Researcher: How does a nanobody grip a site that mixes charged side chains, small hydrophobic patches and exposed backbone? The target is an EthD domain-containing protein from a Gammaproteobacteria bacterium.

Target sequence: MAKYLFLAFTNPRSAAQEDEFNQWYTQNHVVDVLNVPGFVSARRFRLAPAQFPLADQAHTLRYLALYEMETDDPAATLREVVARVGTADMQYINAFDMDTLQASLFEEIMPLVQAREVQRPPRT

Starting nanobody, numbered sequentially: QVQLVESGGGLVQAGGSLRLSCAASGFTFPILNMAWYRQAPGKEREWVAAITTEDGETKYADSVKGRFTISRDNAKNTVYLQMNSLKPEDTAVYYCYVFSRRIYWGQGTQVTVSA

Modeller: It needs complementary charges, close packing and well-placed hydrogen-bond donors. Here it meets the target's helical and loop residues from Arg79 to Ala88 and Met98 to Leu101. All structures and binding effects are predictions, not experimental findings.

Researcher: What does the first trial, R101Y in CDR3, do?

Modeller: It is predicted to be severely damaging. The binder's Arg101 hydrogen-bonds to the backbone of target Met98, Asp99 and Leu101, while tyrosine yields no reliable pose. A rigid ring probably cannot replace arginine's flexible spread of donors.

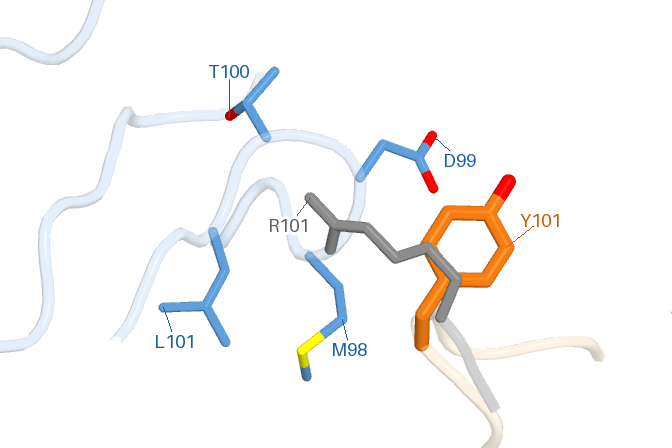
R101Y beside target Met98 to Leu101, with the old side chain gray, the new orange and target residues blue. The close-ups each come from a single predicted structure, whose polar contacts are dashed; the discussion ignores those that don't recur across predictions.

Researcher: And I103T, also in CDR3?

Modeller: Predicted binding falls sharply. Ile103 packs against target Tyr92 and Met98, and with threonine the placement becomes uncertain. A hydroxyl may suit that hydrophobic patch poorly.

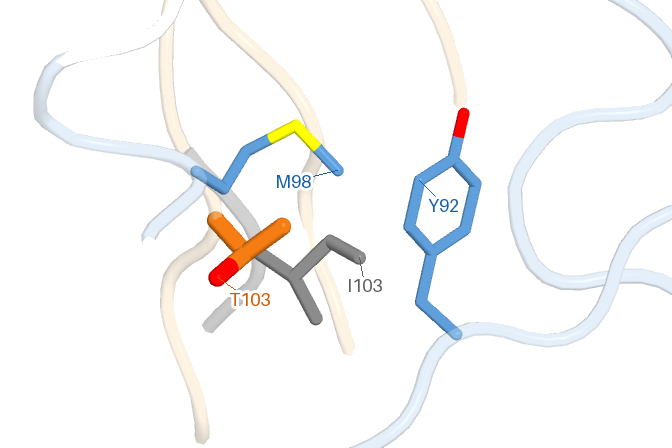
I103T with target Tyr92 and Met98.

Researcher: What about N33R, K59L and F99Y, one in each CDR?

Modeller: That variant is far less likely to bind, by the model, and has no dependable pose. Originally, Asn33 bonds to the backbone of target Val82 and Val85, Lys59 pairs with target Glu80, and Phe99 lies against target Val82, Val85 and Met98. Any of the substitutions could be responsible.

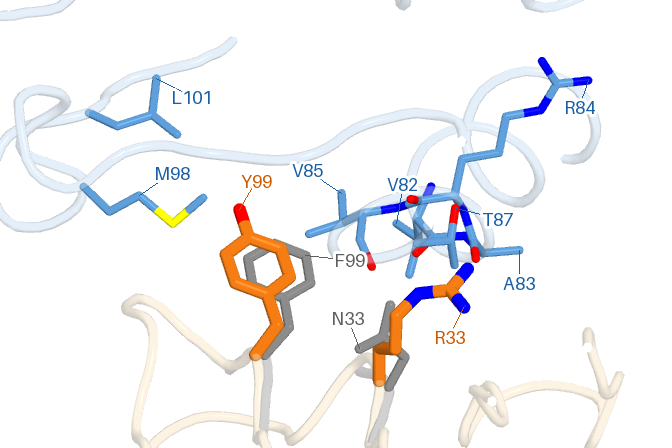
N33R and F99Y laid onto the earlier pose, around target Val82, Val85 and Met98.

Researcher: How do N33Q, T53V and I103V fare?

Modeller: Together they are predicted to be advantageous, and become the working design. The longer Gln33 keeps asparagine's backbone bonds and also reaches target Ala83. Binder position 53, in CDR2, has no persistent contact before or after. Val103 gives up isoleucine's packing, and some packing on target Gly86 and Met98 disappears elsewhere. Glutamine's reach may help, but no mutation is isolated.

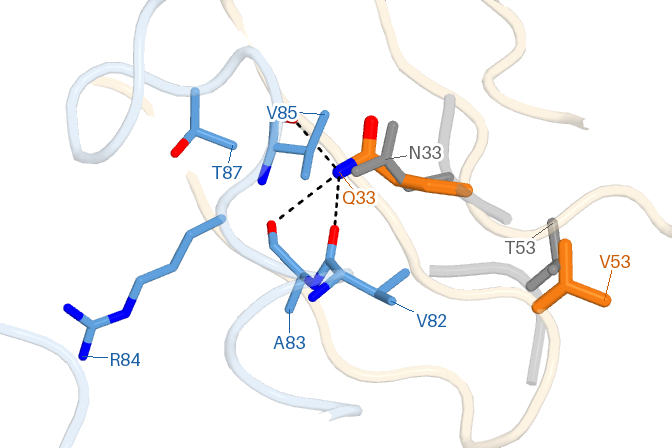
N33Q and T53V with target Val82 to Val85 and Thr87.

Researcher: Next, L32R in CDR1, with E54S and E57R in CDR2?

Modeller: They are predicted to diminish binding greatly, leaving no clear pose. Leu32 only grazes target Val82, Glu54 forms a salt bridge with target Arg79, and Glu57 sits near the like-charged target Glu80. Any relief of that repulsion may be outweighed by losing the bridge or the leucine.

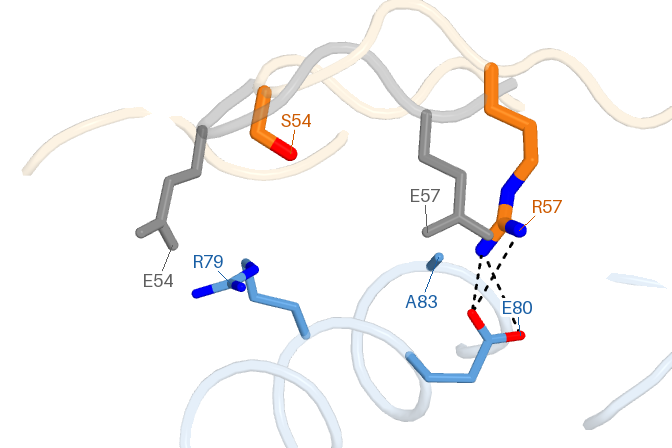
E57R and E54S with target Arg79, Glu80 and Ala83.

Researcher: What happens with Y97F, at the base of CDR3?

Modeller: It is predicted to boost binding, and joins the working design. Tyr97 just brushes target Val85 and Gly86, and phenylalanine makes no lasting contact. Binder Val103 now packs on target Met98, while Arg101 loses its bond to target Asp99. Removing the hydroxyl may let CDR3 settle differently.

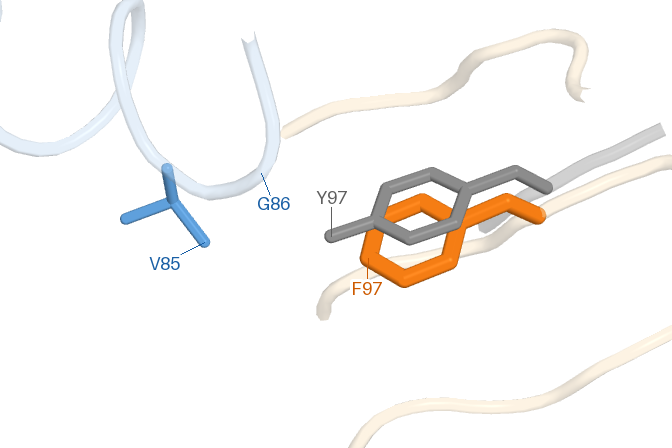
Y97F with target Val85 and Gly86.

Researcher: And D55T in CDR2?

Modeller: The model finds it strongly damaging. Asp55 forms a salt bridge with target Arg79, which short, neutral threonine does not steadily engage. Binder Gln33 and Thr52 also lose target Ala83, and Arg101 loses target Leu101, suggesting that contact at this edge steadies the wider interface.

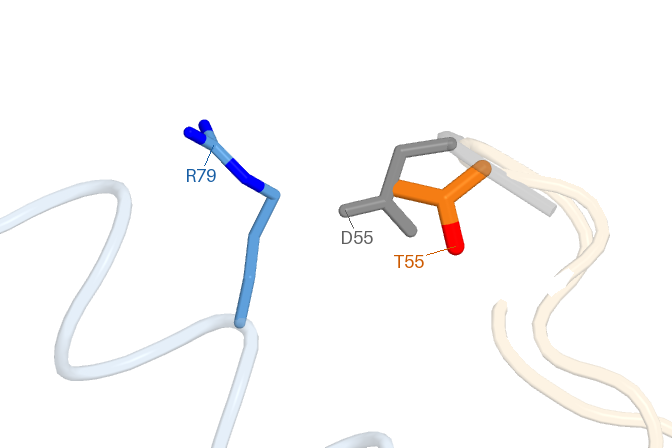
D55T with target Arg79.

Researcher: What does L32Q do?

Modeller: Binding becomes much less likely, by the model, with no settled pose. Leucine's faint contact with target Val82 hardly explains this. It may instead support the shape of CDR1.

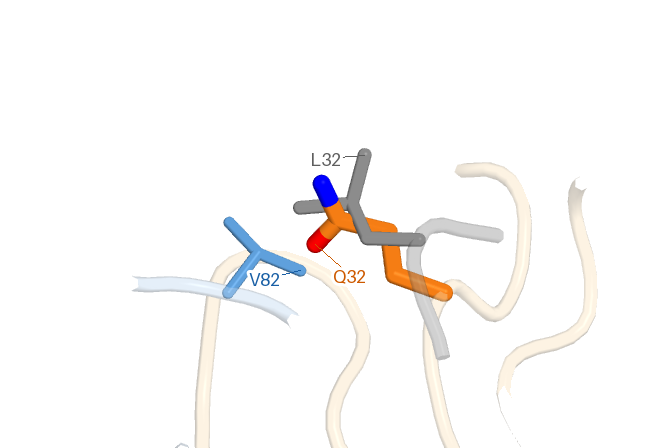
L32Q with target Val82.

Researcher: And its neighbour, Q33V?

Modeller: A large loss of binding is predicted. Glutamine bonds to the backbone of target Val82, Ala83 and Val85, whereas valine has no side-chain donor and gives no reliable pose. That backbone seems to need a polar partner.

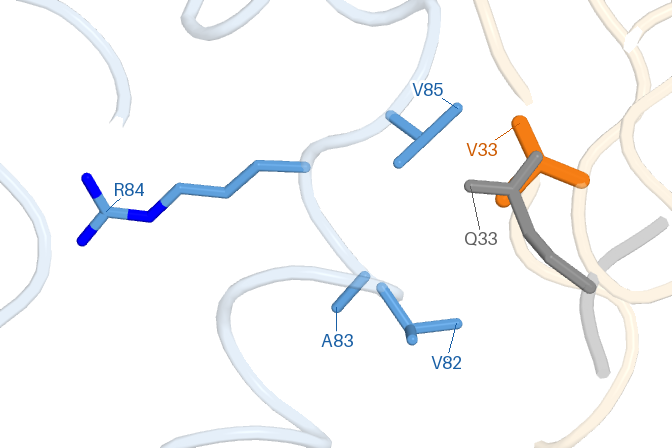
Q33V with target Val82 to Val85.

Researcher: How about F99L?

Modeller: It is predicted to diminish binding substantially. Phenylalanine spans target Val82, Val85 and Met98, but leucine keeps only Val85. Binder Val103 gains a backbone bond to target Asp99, while Arg101 loses target Leu101. Leucine is probably too small to cover the patch.

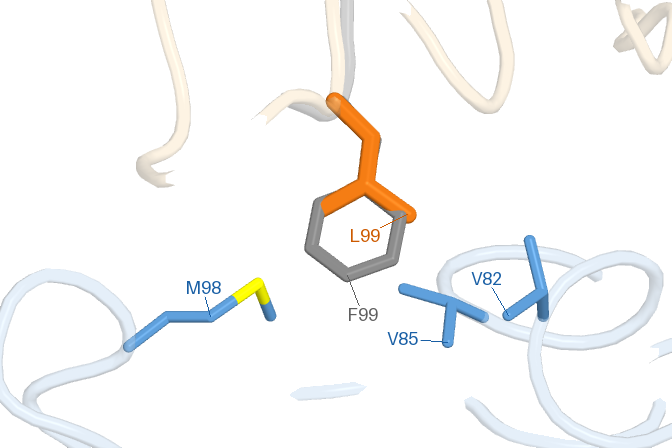
F99L with target Val82, Val85 and Met98.

Researcher: What about L32K?

Modeller: This too is predicted to be very damaging. Lysine puts a charge where leucine skims target Val82, and the pose becomes uncertain. Again, direct contacts explain little.

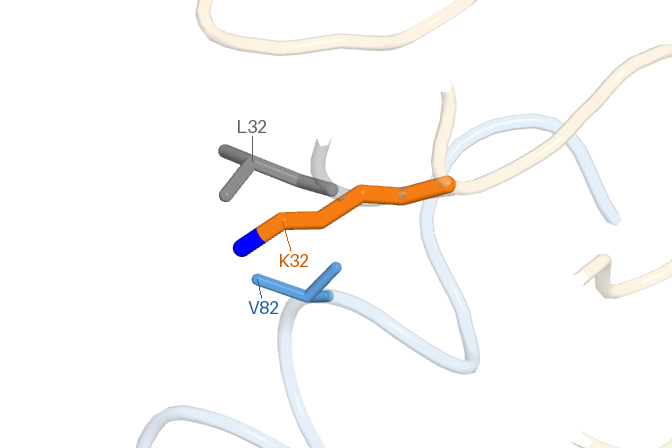
L32K with target Val82.

Researcher: And L32F?

Modeller: It is far less likely to bind, by the model. Phenylalanine stays hydrophobic beside target Val82, yet gives no convincing pose, so leucine's particular shape may matter.

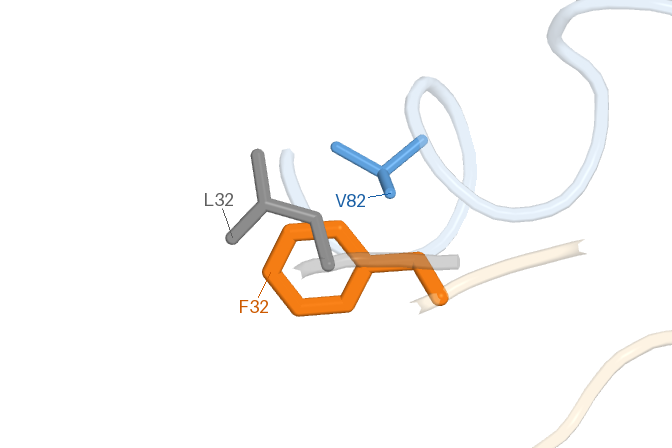
L32F with target Val82.

Researcher: What comes of D55Y, R101G and R102K together?

Modeller: Predicted binding drops steeply. Tyr55 trades the salt bridge for packing on target Arg79, and Glu54 stops packing there. Gly101 loses arginine's bond to target Leu101, while Lys102 rests on target Asp99 as arginine does. Losing the Arg101 donor is a plausible cause, though this trial cannot separate them.

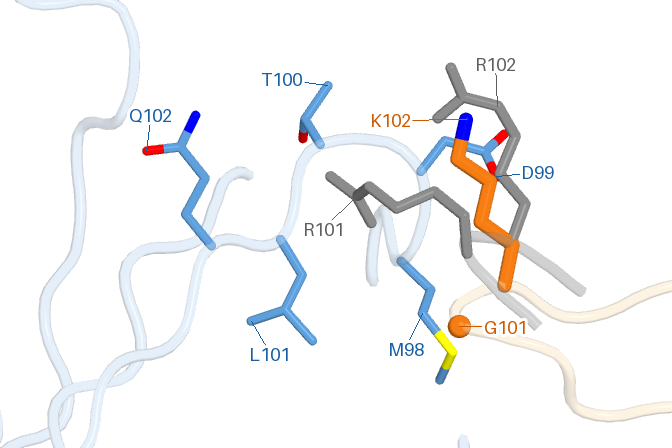
R101G and R102K with target Met98 to Gln102.

Researcher: And Q33W, K59Y and V103W?

Modeller: The set is predicted to be heavily damaging, with no trustworthy pose. Bulky rings replace Gln33's backbone-bonding amide, Lys59's charge opposite target Glu80, and Val103's compact contact with target Met98. Crowding and lost polar pairing are both possible.

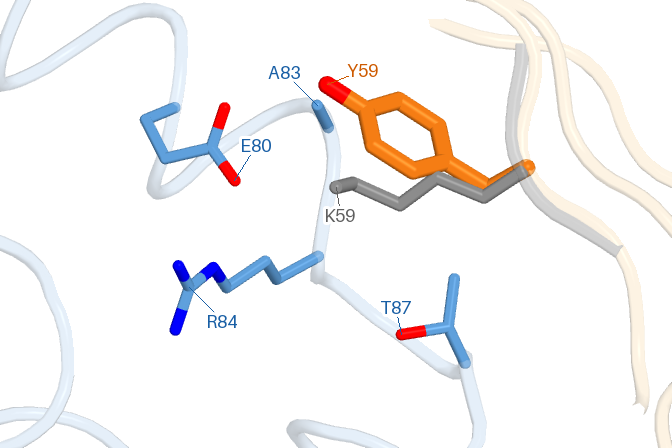
K59Y laid onto the earlier pose, with target Glu80, Ala83, Arg84 and Thr87.

Researcher: What about A50R and E54G in CDR2, with R102Y?

Modeller: By the model, binding is much less likely, and no clear pose emerges. Ala50 lightly touches target Thr87, where arginine may not fit. Glycine cannot pair with target Arg79, and tyrosine removes the positive charge beside target Asp99. Their separate effects are unknown.

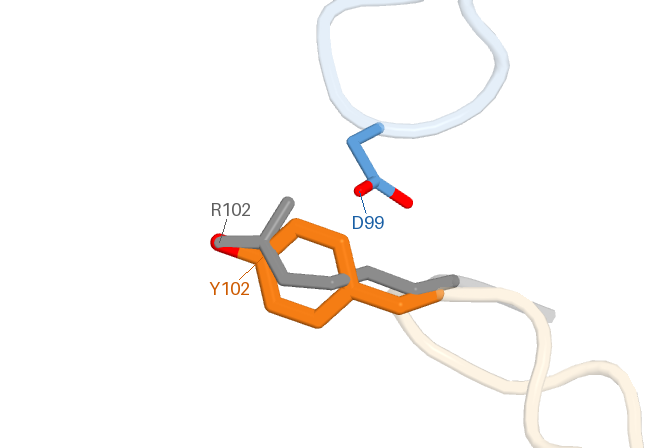
R102Y laid onto the earlier pose, with target Asp99.

Researcher: How do L32G, D55S and E57D fare?

Modeller: They are predicted to diminish binding markedly, leaving the placement unresolved. Glycine removes the leucine near target Val82, serine gives up the bridge to target Arg79, and Asp57 retains the negative charge facing target Glu80. Earlier trials make the first two suspects.

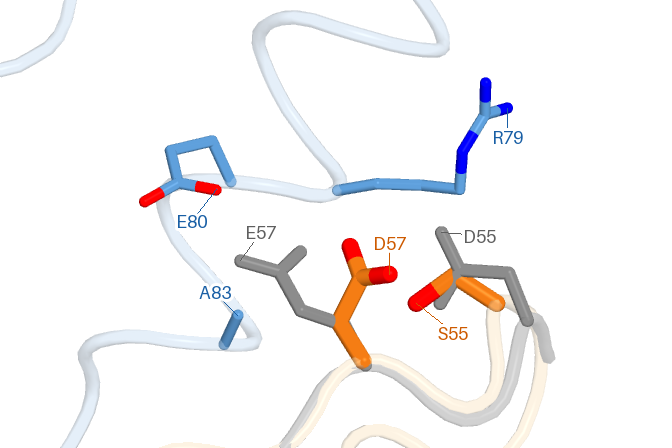
E57D and D55S laid onto the earlier pose, with target Arg79, Glu80 and Ala83.

Researcher: And F99W?

Modeller: The mutation is predicted to be advantageous, and enters the working design. Tryptophan touches target Val82, Val85 and Met98 as phenylalanine does, presumably covering them more fully. Binder Thr52 gains packing on target Val82 and Val103 gains a backbone bond to target Asp99, although Gln33 loses its bond to target Ala83.

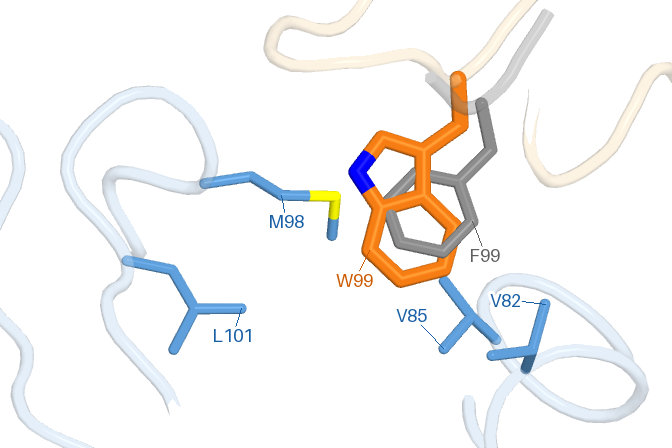
F99W with target Val82, Val85, Met98 and Leu101.

Researcher: What does D55Y do alone?

Modeller: It is predicted to be tolerated, with little change, so the working design keeps Asp55. Tyrosine packs on target Arg79 in place of the salt bridge, and Glu54 loses its packing there. Set against threonine, this suggests that engaging Arg79 matters more than charge itself. It also points toward the CDR3 mutations in the earlier D55Y combination, though that variant lacks Trp99.

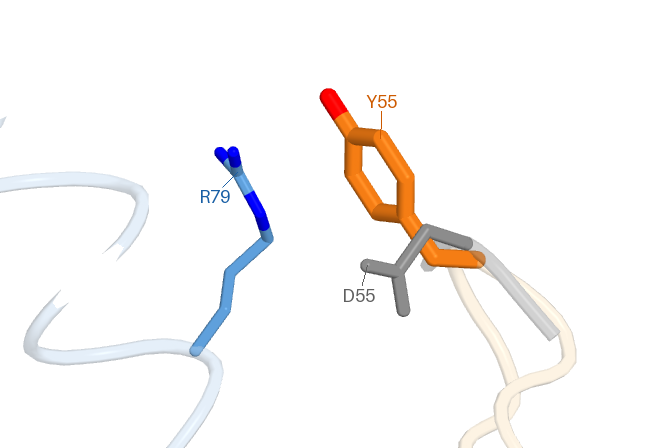
D55Y with target Arg79.

Researcher: Which design is best overall?

Modeller: The one carrying N33Q, T53V, Y97F, F99W and I103V. By the model, it is far more likely to bind than the starting nanobody, and its interface is confidently predicted.

Final sequence: QVQLVESGGGLVQAGGSLRLSCAASGFTFPILQMAWYRQAPGKEREWVAAITVEDGETKYADSVKGRFTISRDNAKNTVYLQMNSLKPEDTAVYYCFVWSRRVYWGQGTQVTVSA

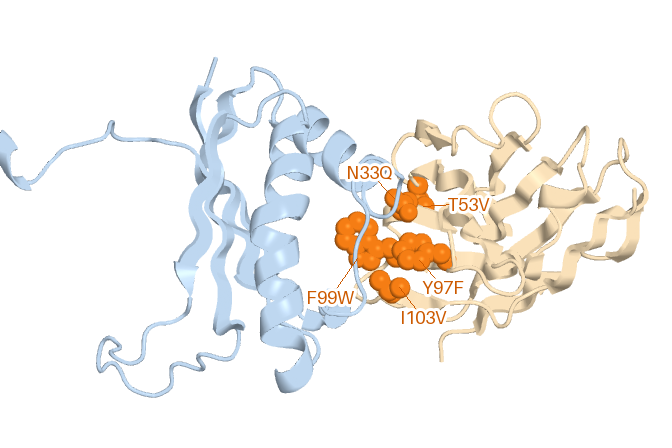
The final complex, with the target pale blue, the binder pale orange and side chains that differ from the start as orange spheres.

Researcher: So what does this target want from a binder?

Modeller: The predictions favor a large aromatic at binder position 99, over target Val82, Val85 and Met98, with a small hydrophobic residue at 103 beside Met98. They favor donors for the target's backbone: Gln33 for Val82 and Val85, and Arg101 for Leu101. The binder's framework adds Tyr37, bonding to target Gly86, and Trp47, against target Thr87 and Ala88.

Around that core, binder Glu54 and Asp55 pair with target Arg79, Lys59 with target Glu80, and Arg102 with target Asp99. Of these binder positions, only 55 is varied alone, and it accepts an acid or an aromatic that reaches the arginine.

The predictions also favor phenylalanine over tyrosine at binder position 97 and keeping Leu32, although neither makes much direct contact. They argue against threonine at 55 or 103, valine at 33, leucine at 99 and tyrosine at 101.